User: The target is a Clp ATPase C-terminal domain-containing protein, possibly just one domain of it: MDKVARAFRPEFLNRIDETIIFNPLGREELKEIANLMLNELEERLKQKDIVLDVSDDAVNVLCSEGYDPANGARPLKRAIERLIAEPLGEMILEGEIKQGDRVSVDADDKNLITFRNNGFVRKKCS

The starting nanobody, with both chains numbered sequentially, is: QVQLQESGGGLVQAGGSLRLSCAASGNSIADDVMGWYRQAPGKEREFVAAILESGQTLYADSVKGRFTISRDNAKNTVYLQMNSLKPEDTAVYYCASILDNYWGQGTQVTVSS

In silico complex, binder last:
Amino acid sequence: MDKVARAFRPEFLNRIDETIIFNPLGREELKEIANLMLNELEERLKQKDIVLDVSDDAVNVLCSEGYDPANGARPLKRAIERLIAEPLGEMILEGEIKQGDRVSVDADDKNLITFRNNGFVRKKCS
Amino acid sequence: QVQLQESGGGLVQAGGSLRLSCAASGNSIADDVMGWYRQAPGKEREFVAAILESGQTLYADSVKGRFTISRDNAKNTVYLQMNSLKPEDTAVYYCASILDNYWGQGTQVTVSS
């Protein structure tokens, strides 16, 4: 594992007999990043006339699955892809989610990501 | 090893503008989520802005409409355009790789009344 102290390898580290480690992203910051990544997915689905609602509980599960203090938010990005984007894509290809549908993403009692198709949202298209 | 170097800070009068640059070396930032954070004396570091590899952006409410984050992947550089600056924006500004948790050394921005 590469040490964050590499940013302090200059003269400062040589003068101090301690390794200084950069603080990892805080939980609040990670959650903000998760919401940004999810917003991207939501916008892509909106272009297909599909509304995606991701609950706060689901975001918390993603952050817990995707946080590694040594590696930043890359595991979070992978978790969103594996646990949300890929399953949604499969459901769309299989016809379980269709244009006009509203889909809720939540977490169950065991902190597993769940999907609920709330069905067709009636709208006025002009 | 990724290294991030901020530049463009300085002293500016309220209402003025500055453009910060963050040059990355060691790795490409093209598939990273890059961000800006700031820390005023005696305060905790706070989020300012982020930009995804797709170009989508997120801003803290306190800077929304005044600051613009952008990226130039060919130059491996992230920018923060700061307009309508206020004394409250005075801080050390840090560039960060959000996906890989690398931080720059910071550049001082001071906004005078």
């Amino acid at each position: 594992m590469d040490k964050v102290a590499r940013a302090f390898r200059p003269e400062f580290l040589n003068r101090i007999d301690e390794t200084i480690i950069f603080n990892p992203l805080g939980r609040e910051e990670l959650k903000e990043i998760a919401n940004l990544m999810l917003n991207e997915l939501e916008e892509r689905l909106k272009q297909k006339d599909i509304v995606l609602d991701v609950s706060d509980d689901a975001v918390n599960v993603l952050c817990s699955e995707g946080y590694d203090p040594a590696n930043g938010a890359r595991p979070l990005k992978r978790a969103i892809e594996r646990l949300i984007a890929e399953p949604l894509g499969e459901m769309i290809l299989e016809g379980e989610i269709k244009q006009g549908d509203r889909v809720s993403v939540d977490a169950d009692d065991k902190n597993l990501i769940t999907f609920r198709n709330n069905g067709f949202v009636r709208k006025k298209c002009s | 090893q990724v290294q991030l170097q901020e530049s463009g800070g300085g002293l500016v009068q309220a209402g003025g503008s500055l453009r910060l640059s963050c040059a990355a070396s060691g790795n490409s930032i093209a598939d990273d989520v890059m961000g800006w954070y700031r820390q005023a004396p005696g305060k905790e570091r706070e989020f300012v802005a982020a930009i995804l590899e797709s170009g989508q952006t997120l801003y803290a409410d306190s800077v929304k409409g005044r600051f613009t984050i952008s990226r130039d992947n060919a130059k491996n550089t992230v920018y923060l355009q700061m307009n309508s600056l206020k004394p409250e924006d005075t801080a050390v500004y840090y560039c960060a790789s959000i996906l890989d948790n690398y931080w720059g050394q910071g550049t001082q921005v001071t906004v005078s009344s």

How does it sit?

Advisor: Its CDR2 lies against the target's helical Glu32, Leu36 and Glu40, while CDR3 pairs its backbone with target Ala73 and Arg74. Salt bridges join binder Arg45, Glu53 and Asp100 to target Glu29, Lys77 and Arg74, respectively. However believable, these structures and binding effects are computed and have not been measured.

User: What does Asp100→Pro + Tyr102→His do? Asp100 has that salt bridge, and Tyr102 has no lasting contact.

Advisor: The pair comes out far behind in the prediction, with no reliable pose. Proline may distort CDR3 beside its backbone pairing, though the swaps cannot be judged separately.

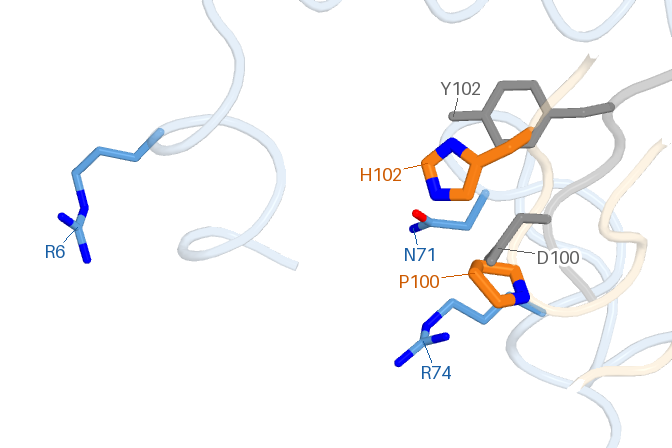
Asp100→Pro + Tyr102→His near target Asn71 and Arg74, with old side chains gray, new ones orange and target residues blue. The close-ups each come from a single predicted structure, whose polar contacts are dashed; only those that persist from model to model count as bonds in the text.

User: Back on the starting design, what about Asp32→Trp + Leu58→Lys? Binder Asp32 has no regular partner, while Leu58 rests on target Glu32 and Leu36.

Advisor: This is expected to be a much weaker binder, and its placement is uncertain. Lysine may cover target Leu36 poorly, or tryptophan may crowd CDR1.

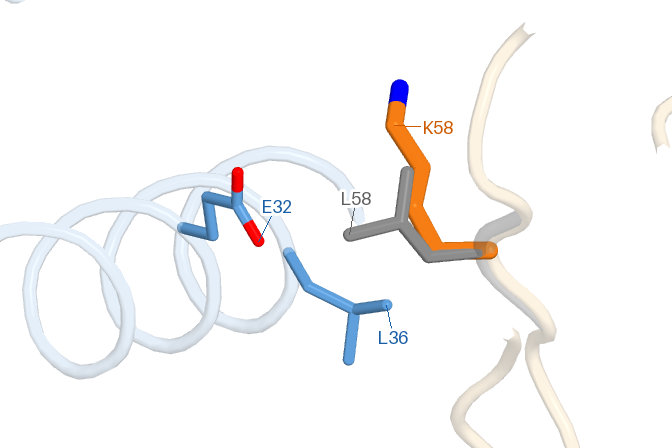
Leu58→Lys overlaid on the earlier pose, beside target Glu32 and Leu36.

User: And Leu52→Tyr + Asn101→Asp? Leu52 lies on target Leu36 and Glu40; Asn101 touches target Gly72 and hydrogen-bonds to the Pro69 backbone.

Advisor: It falls far behind in the prediction, without a convincing pose. Tyrosine may be too long, and aspartate cannot donate a hydrogen bond as asparagine does.

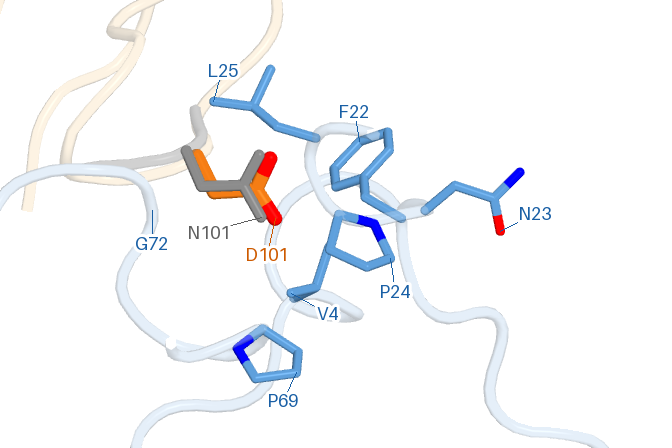
Asn101→Asp overlaid on the earlier pose, near target Pro69 and Gly72.

User: How about Asp31→Glu + Glu53→Asp? Asp31 grazes target Lys77, and Glu53 forms a salt bridge with it.

Advisor: The prediction is about level, so the incumbent, the best design so far, stays. Glu31 still only grazes Lys77, while the shorter Asp53 loses the bridge and sits near the like-charged target Glu40. The contacts do not explain why this costs so little.

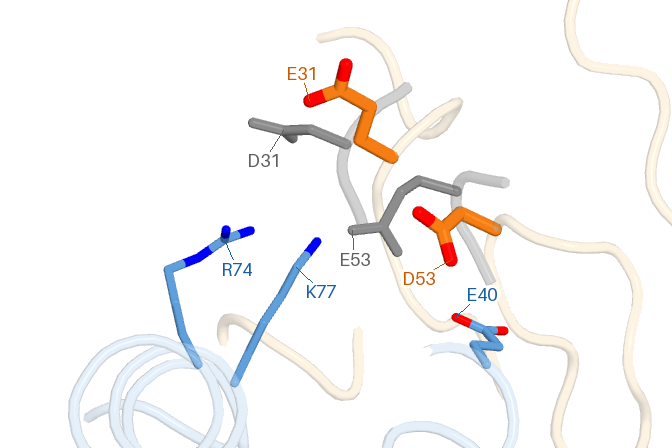
Asp31→Glu + Glu53→Asp with target Glu40, Arg74 and Lys77.

User: Take Leu52→Val + Leu99→Glu. Leu52 covers target Leu36 and Glu40; Leu99 pairs backbones with target Ala73 and Arg74 and nestles against both and Lys77.

Advisor: A much weaker binder is expected, and no dependable pose emerges. Despite the positive charges nearby, position 99 may need nonpolar packing, and valine may be too short at 52.

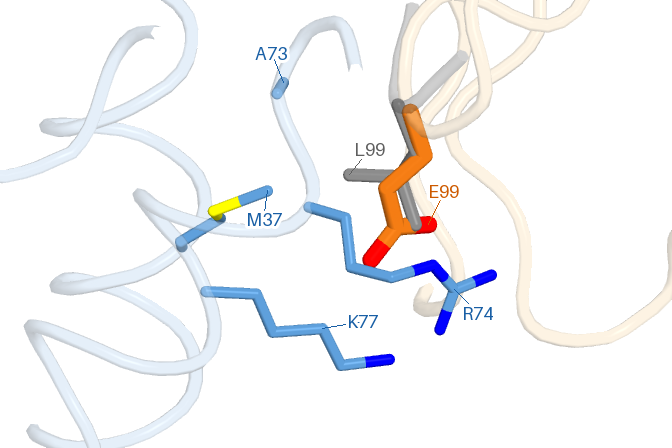
Leu99→Glu among target Met37, Ala73, Arg74 and Lys77.

User: What of Asp32→Leu + Leu99→Tyr, changing a binder residue with no stable contact and the leucine against target Ala73, Arg74 and Lys77?

Advisor: That lands far behind in the prediction, with no trustworthy placement. A ring may fit poorly in leucine's space, or Asp32 may help shape CDR1.

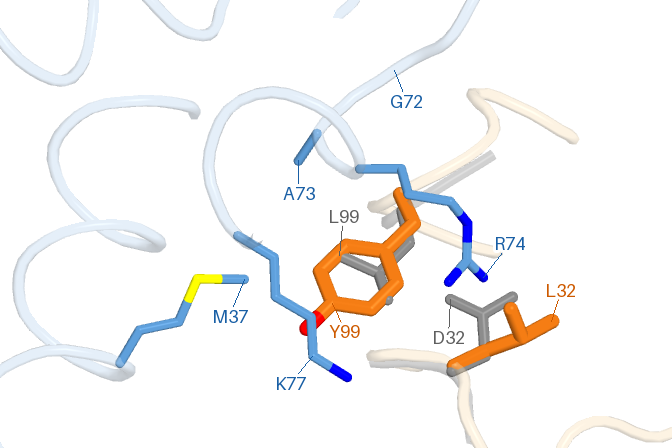
Leu99→Tyr + Asp32→Leu overlaid on the earlier pose, near target Ala73, Arg74 and Lys77.

User: And Leu99→Glu + Asp100→Ser, where both old residues engage target Arg74?

Advisor: It is expected to bind much more weakly, and the pose is unresolved. Glu99 recurs from an earlier round, making it the likelier cause, although it is never tested alone.

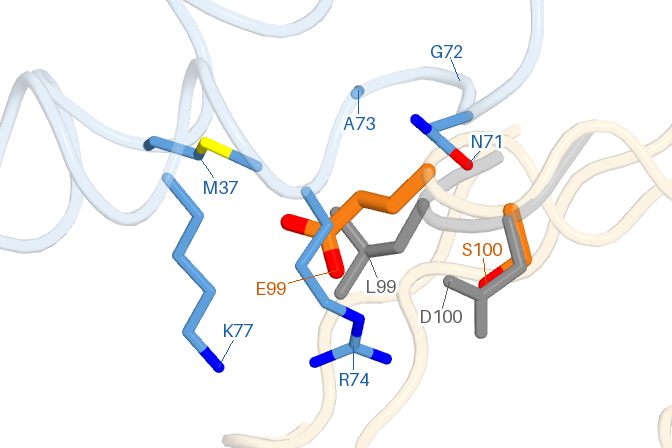
Leu99→Glu + Asp100→Ser overlaid on the earlier pose, near target Ala73, Arg74 and Lys77.

User: What happens with Leu52→His + Ser54→Ala? Leu52 contacts target Leu36 and Glu40, and Ser54 hydrogen-bonds to that glutamate.

Advisor: This comes out ahead in the prediction and becomes the incumbent. His52 keeps both contacts and adds target Met37, while Ala54 merely brushes Glu40. Binder Gln56 gains a hydrogen bond to target Glu43, and binder Tyr37 meets target Leu25. A compact polar ring plausibly suits this partly greasy, partly acidic patch, but the swaps share the credit.

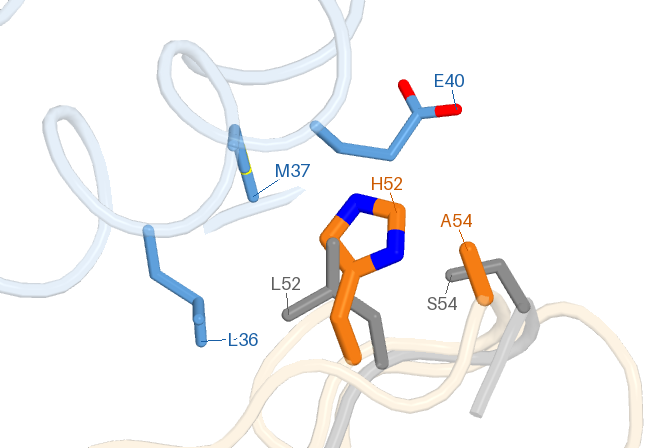
Leu52→His + Ser54→Ala against target Leu36, Met37 and Glu40.

User: Building on that, Asp31→Asn + Val33→Ile? Asp31 skims target Lys77, and Val33 hardly reaches target Leu36 and Met37.

Advisor: The result is expected to be a stronger binder, and both swaps carry forward. Binder Ile33 now presses on Met37, which His52 gives up, while Asn31 has no consistent contact. The extra carbon probably improves nonpolar packing, though removing a charge could also contribute.

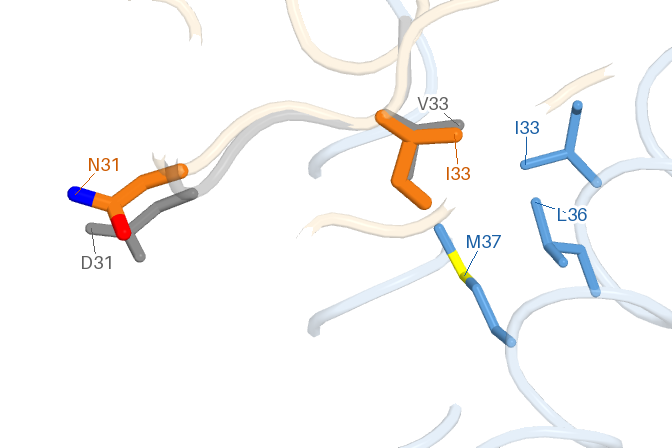
Val33→Ile + Asp31→Asn beside target Ile33, Leu36 and Met37.

User: How does Ala50→Tyr + Leu58→Asn fare? Ala50 lightly touches target Ile33 and Leu36; Leu58 leans on target Glu32 and Leu36.

Advisor: It trails far behind the incumbent in the prediction. Tyr50 meets target Ile33 and Asn58 hydrogen-bonds to Glu32, but position 58 leaves Leu36, and binder Tyr37 and Trp103 lose target Leu25. The new contacts apparently cannot replace that nonpolar packing.

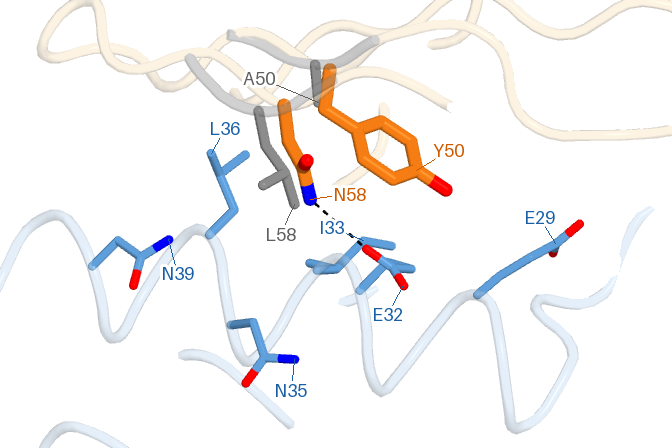
Leu58→Asn + Ala50→Tyr near target Glu32, Ile33 and Leu36.

User: And Ile51→Asn + Asn101→Phe? Ile51 just brushes target Leu36, and in the incumbent Asn101 rests on target Pro24.

Advisor: Expect a much weaker binder, with no settled pose. Ile51 usually supports a nanobody's core, so a polar replacement may loosen CDR2; phenylalanine could also crowd the target's loops.

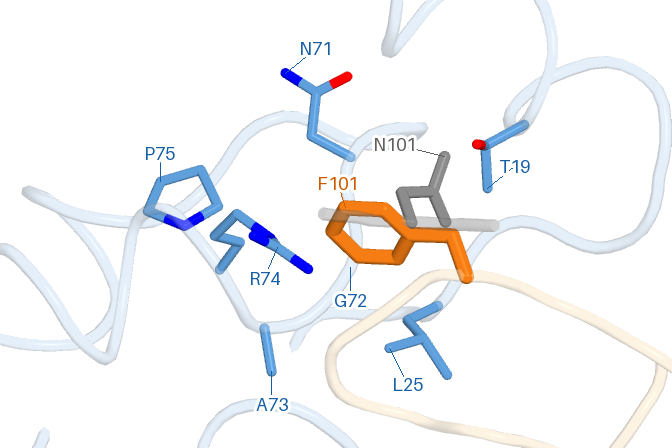
Asn101→Phe near target Leu25, Asn71 and Gly72.

User: What about Ile33→Lys + Thr57→Val? Binder Ile33 sits on target Met37, and Thr57 grazes target Leu36.

Advisor: The prediction puts this far behind and offers no reliable pose. The likelier culprit is lysine, which brings a positive charge to a greasy spot near target Lys77.

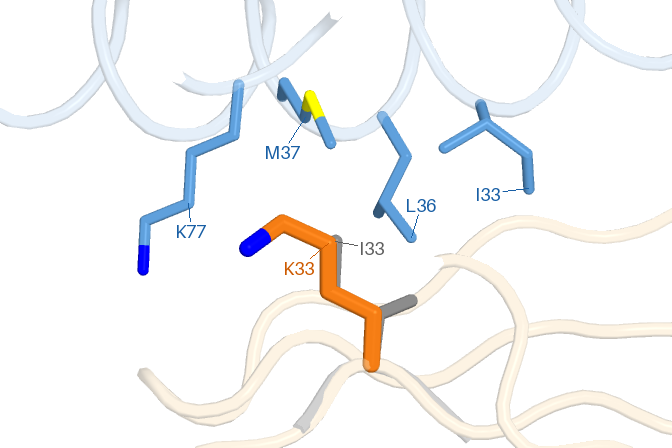
Ile33→Lys overlaid on the earlier pose, near target Leu36, Met37 and Lys77.

User: Consider Glu53→Leu + Gln56→Ser. Glu53 bridges to target Lys77; Gln56 lies along target Glu40 and Glu43, hydrogen-bonding to the latter.

Advisor: A much weaker binder is expected. Leu53 finds no steady partner, Ser56 hydrogen-bonds to Glu40 but loses Glu43, and binder Trp103 leaves target Leu25. Since Asp53 loses the bridge at little cost, the shorter reach at 56 or the lost acidity at 53 may matter more.

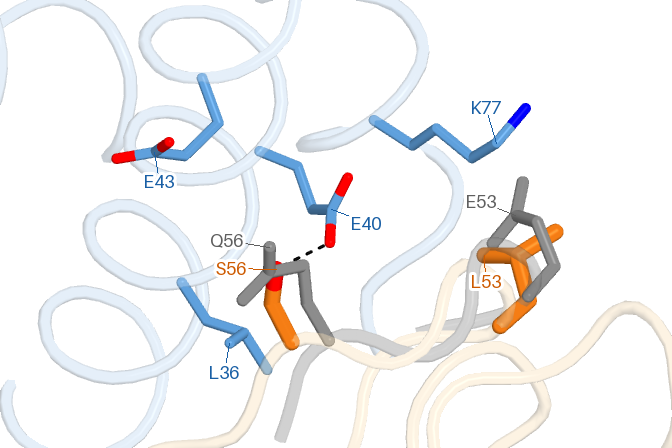
Gln56→Ser + Glu53→Leu with target Glu40, Glu43 and Lys77.

User: And His52→Leu + Gln56→Ser? His52 contacts target Leu36 and Glu40, and Gln56 spans target Glu40 and Glu43.

Advisor: This comes out behind in the prediction. Leu52 adds target Met37, and Ser56 touches Leu36 and hydrogen-bonds to Glu40, but the pose shifts and binder Arg45 loses its salt bridge to target Glu29. Both Ser56 variants miss Glu43, suggesting that glutamine's length helps.

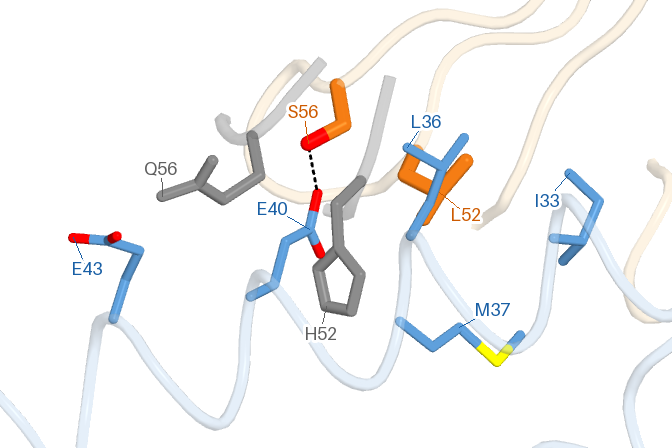
His52→Leu + Gln56→Ser along target Leu36, Met37, Glu40 and Glu43.

User: What does Leu99→His + Asp100→Tyr give? Leu99 fits against target Ala73, Arg74 and Lys77, and Asp100 bridges to Arg74.

Advisor: It is expected to be a far weaker binder. Both rings lie against Arg74, and His99 retains Lys77 and a hydrogen bond to Arg74, but the backbone pairing and Ala73 contact disappear. Leucine may be what seats this loop properly.

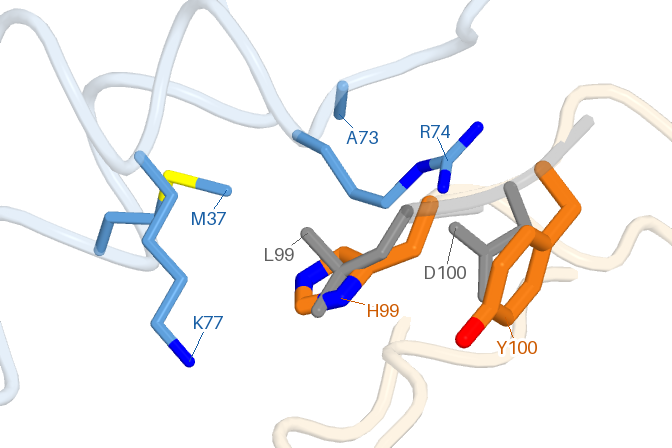
Leu99→His + Asp100→Tyr near target Ala73, Arg74 and Lys77.

User: How about Thr57→Val + Asp100→Trp? Thr57 skims target Leu36, and Asp100 holds the salt bridge to target Arg74.

Advisor: The pair moves ahead in the prediction and becomes the incumbent. Trp100 lies against Arg74, binder Leu99 gains a backbone hydrogen bond to that arginine, and Val57 still only skims Leu36. A broad aromatic face against arginine plausibly outweighs the salt bridge, though valine may contribute. The result also casts more suspicion on Lys33 and His99 in earlier rounds.

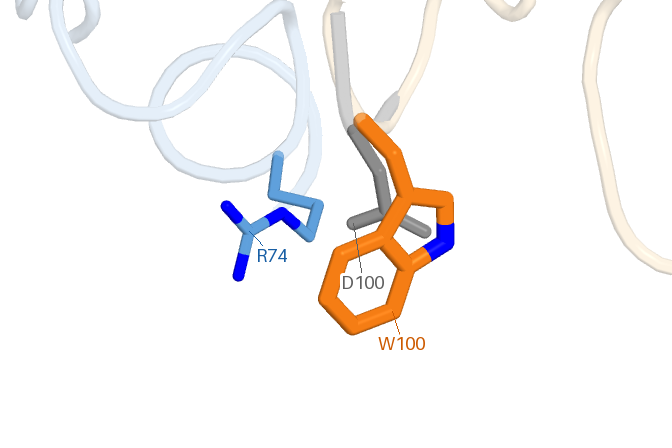
Asp100→Trp beside target Arg74.

User: From there, His52→Val + Val57→Leu? His52 rests on target Leu36 and Glu40, and Val57 scarcely touches Leu36.

Advisor: This drops far behind in the prediction, with no convincing pose. As in its earlier round, Val52 may be too short to cover the helix, but Leu57 cannot be ruled out.

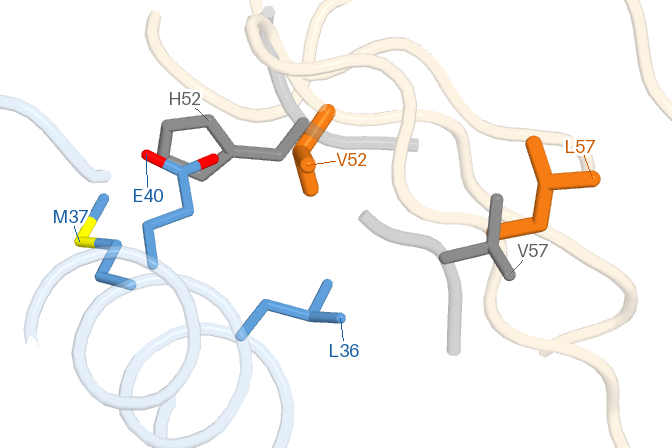
His52→Val + Val57→Leu near target Leu36, Met37 and Glu40.

User: Which design is best overall?

Advisor: The one carrying Asp31→Asn + Val33→Ile + Leu52→His + Ser54→Ala + Thr57→Val + Asp100→Trp. It has a confidently modelled interface and is expected to be a much stronger binder than the start.

Its sequence is: QVQLQESGGGLVQAGGSLRLSCAASGNSIANDIMGWYRQAPGKEREFVAAIHEAGQVLYADSVKGRFTISRDNAKNTVYLQMNSLKPEDTAVYYCASILWNYWGQGTQVTVSS

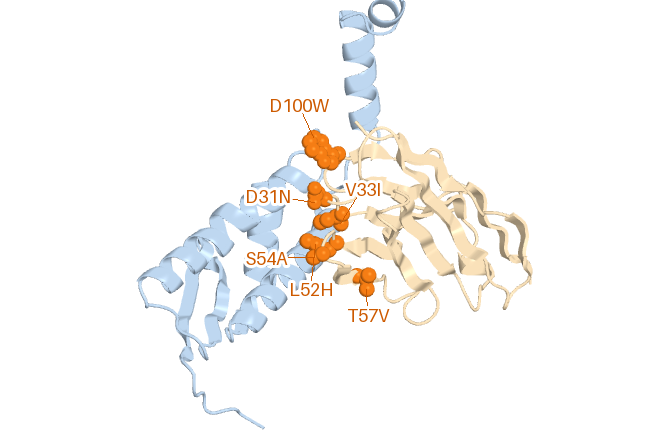
The whole final complex, with the target pale blue, the binder pale orange and side chains that differ from the start as orange spheres.

User: So what does this target want?

Advisor: The predictions favor nonpolar cover for its helical patch, with binder Ile33 on target Met37, Leu58 on target Leu36, and a compact His52 across target Leu36 and Glu40. In CDR3 they favor Ile98 and Leu99 pairing backbones with target Ala73 and Arg74, and an aromatic Trp100 against that arginine.

Around the edge, they favor a long polar Gln56 reaching target Glu43 and an acid at binder 53, near target Lys77. The framework contributes Arg45 against target Glu29, and Tyr37 and Trp103 on target Leu25.

Because swaps come in pairs, individual blame remains an inference. Still, the predictions argue against replacing binder Leu99, putting charged or polar residues at binder 33, 51 or 58, using valine or tyrosine at 52, shortening 56, or placing proline at 100.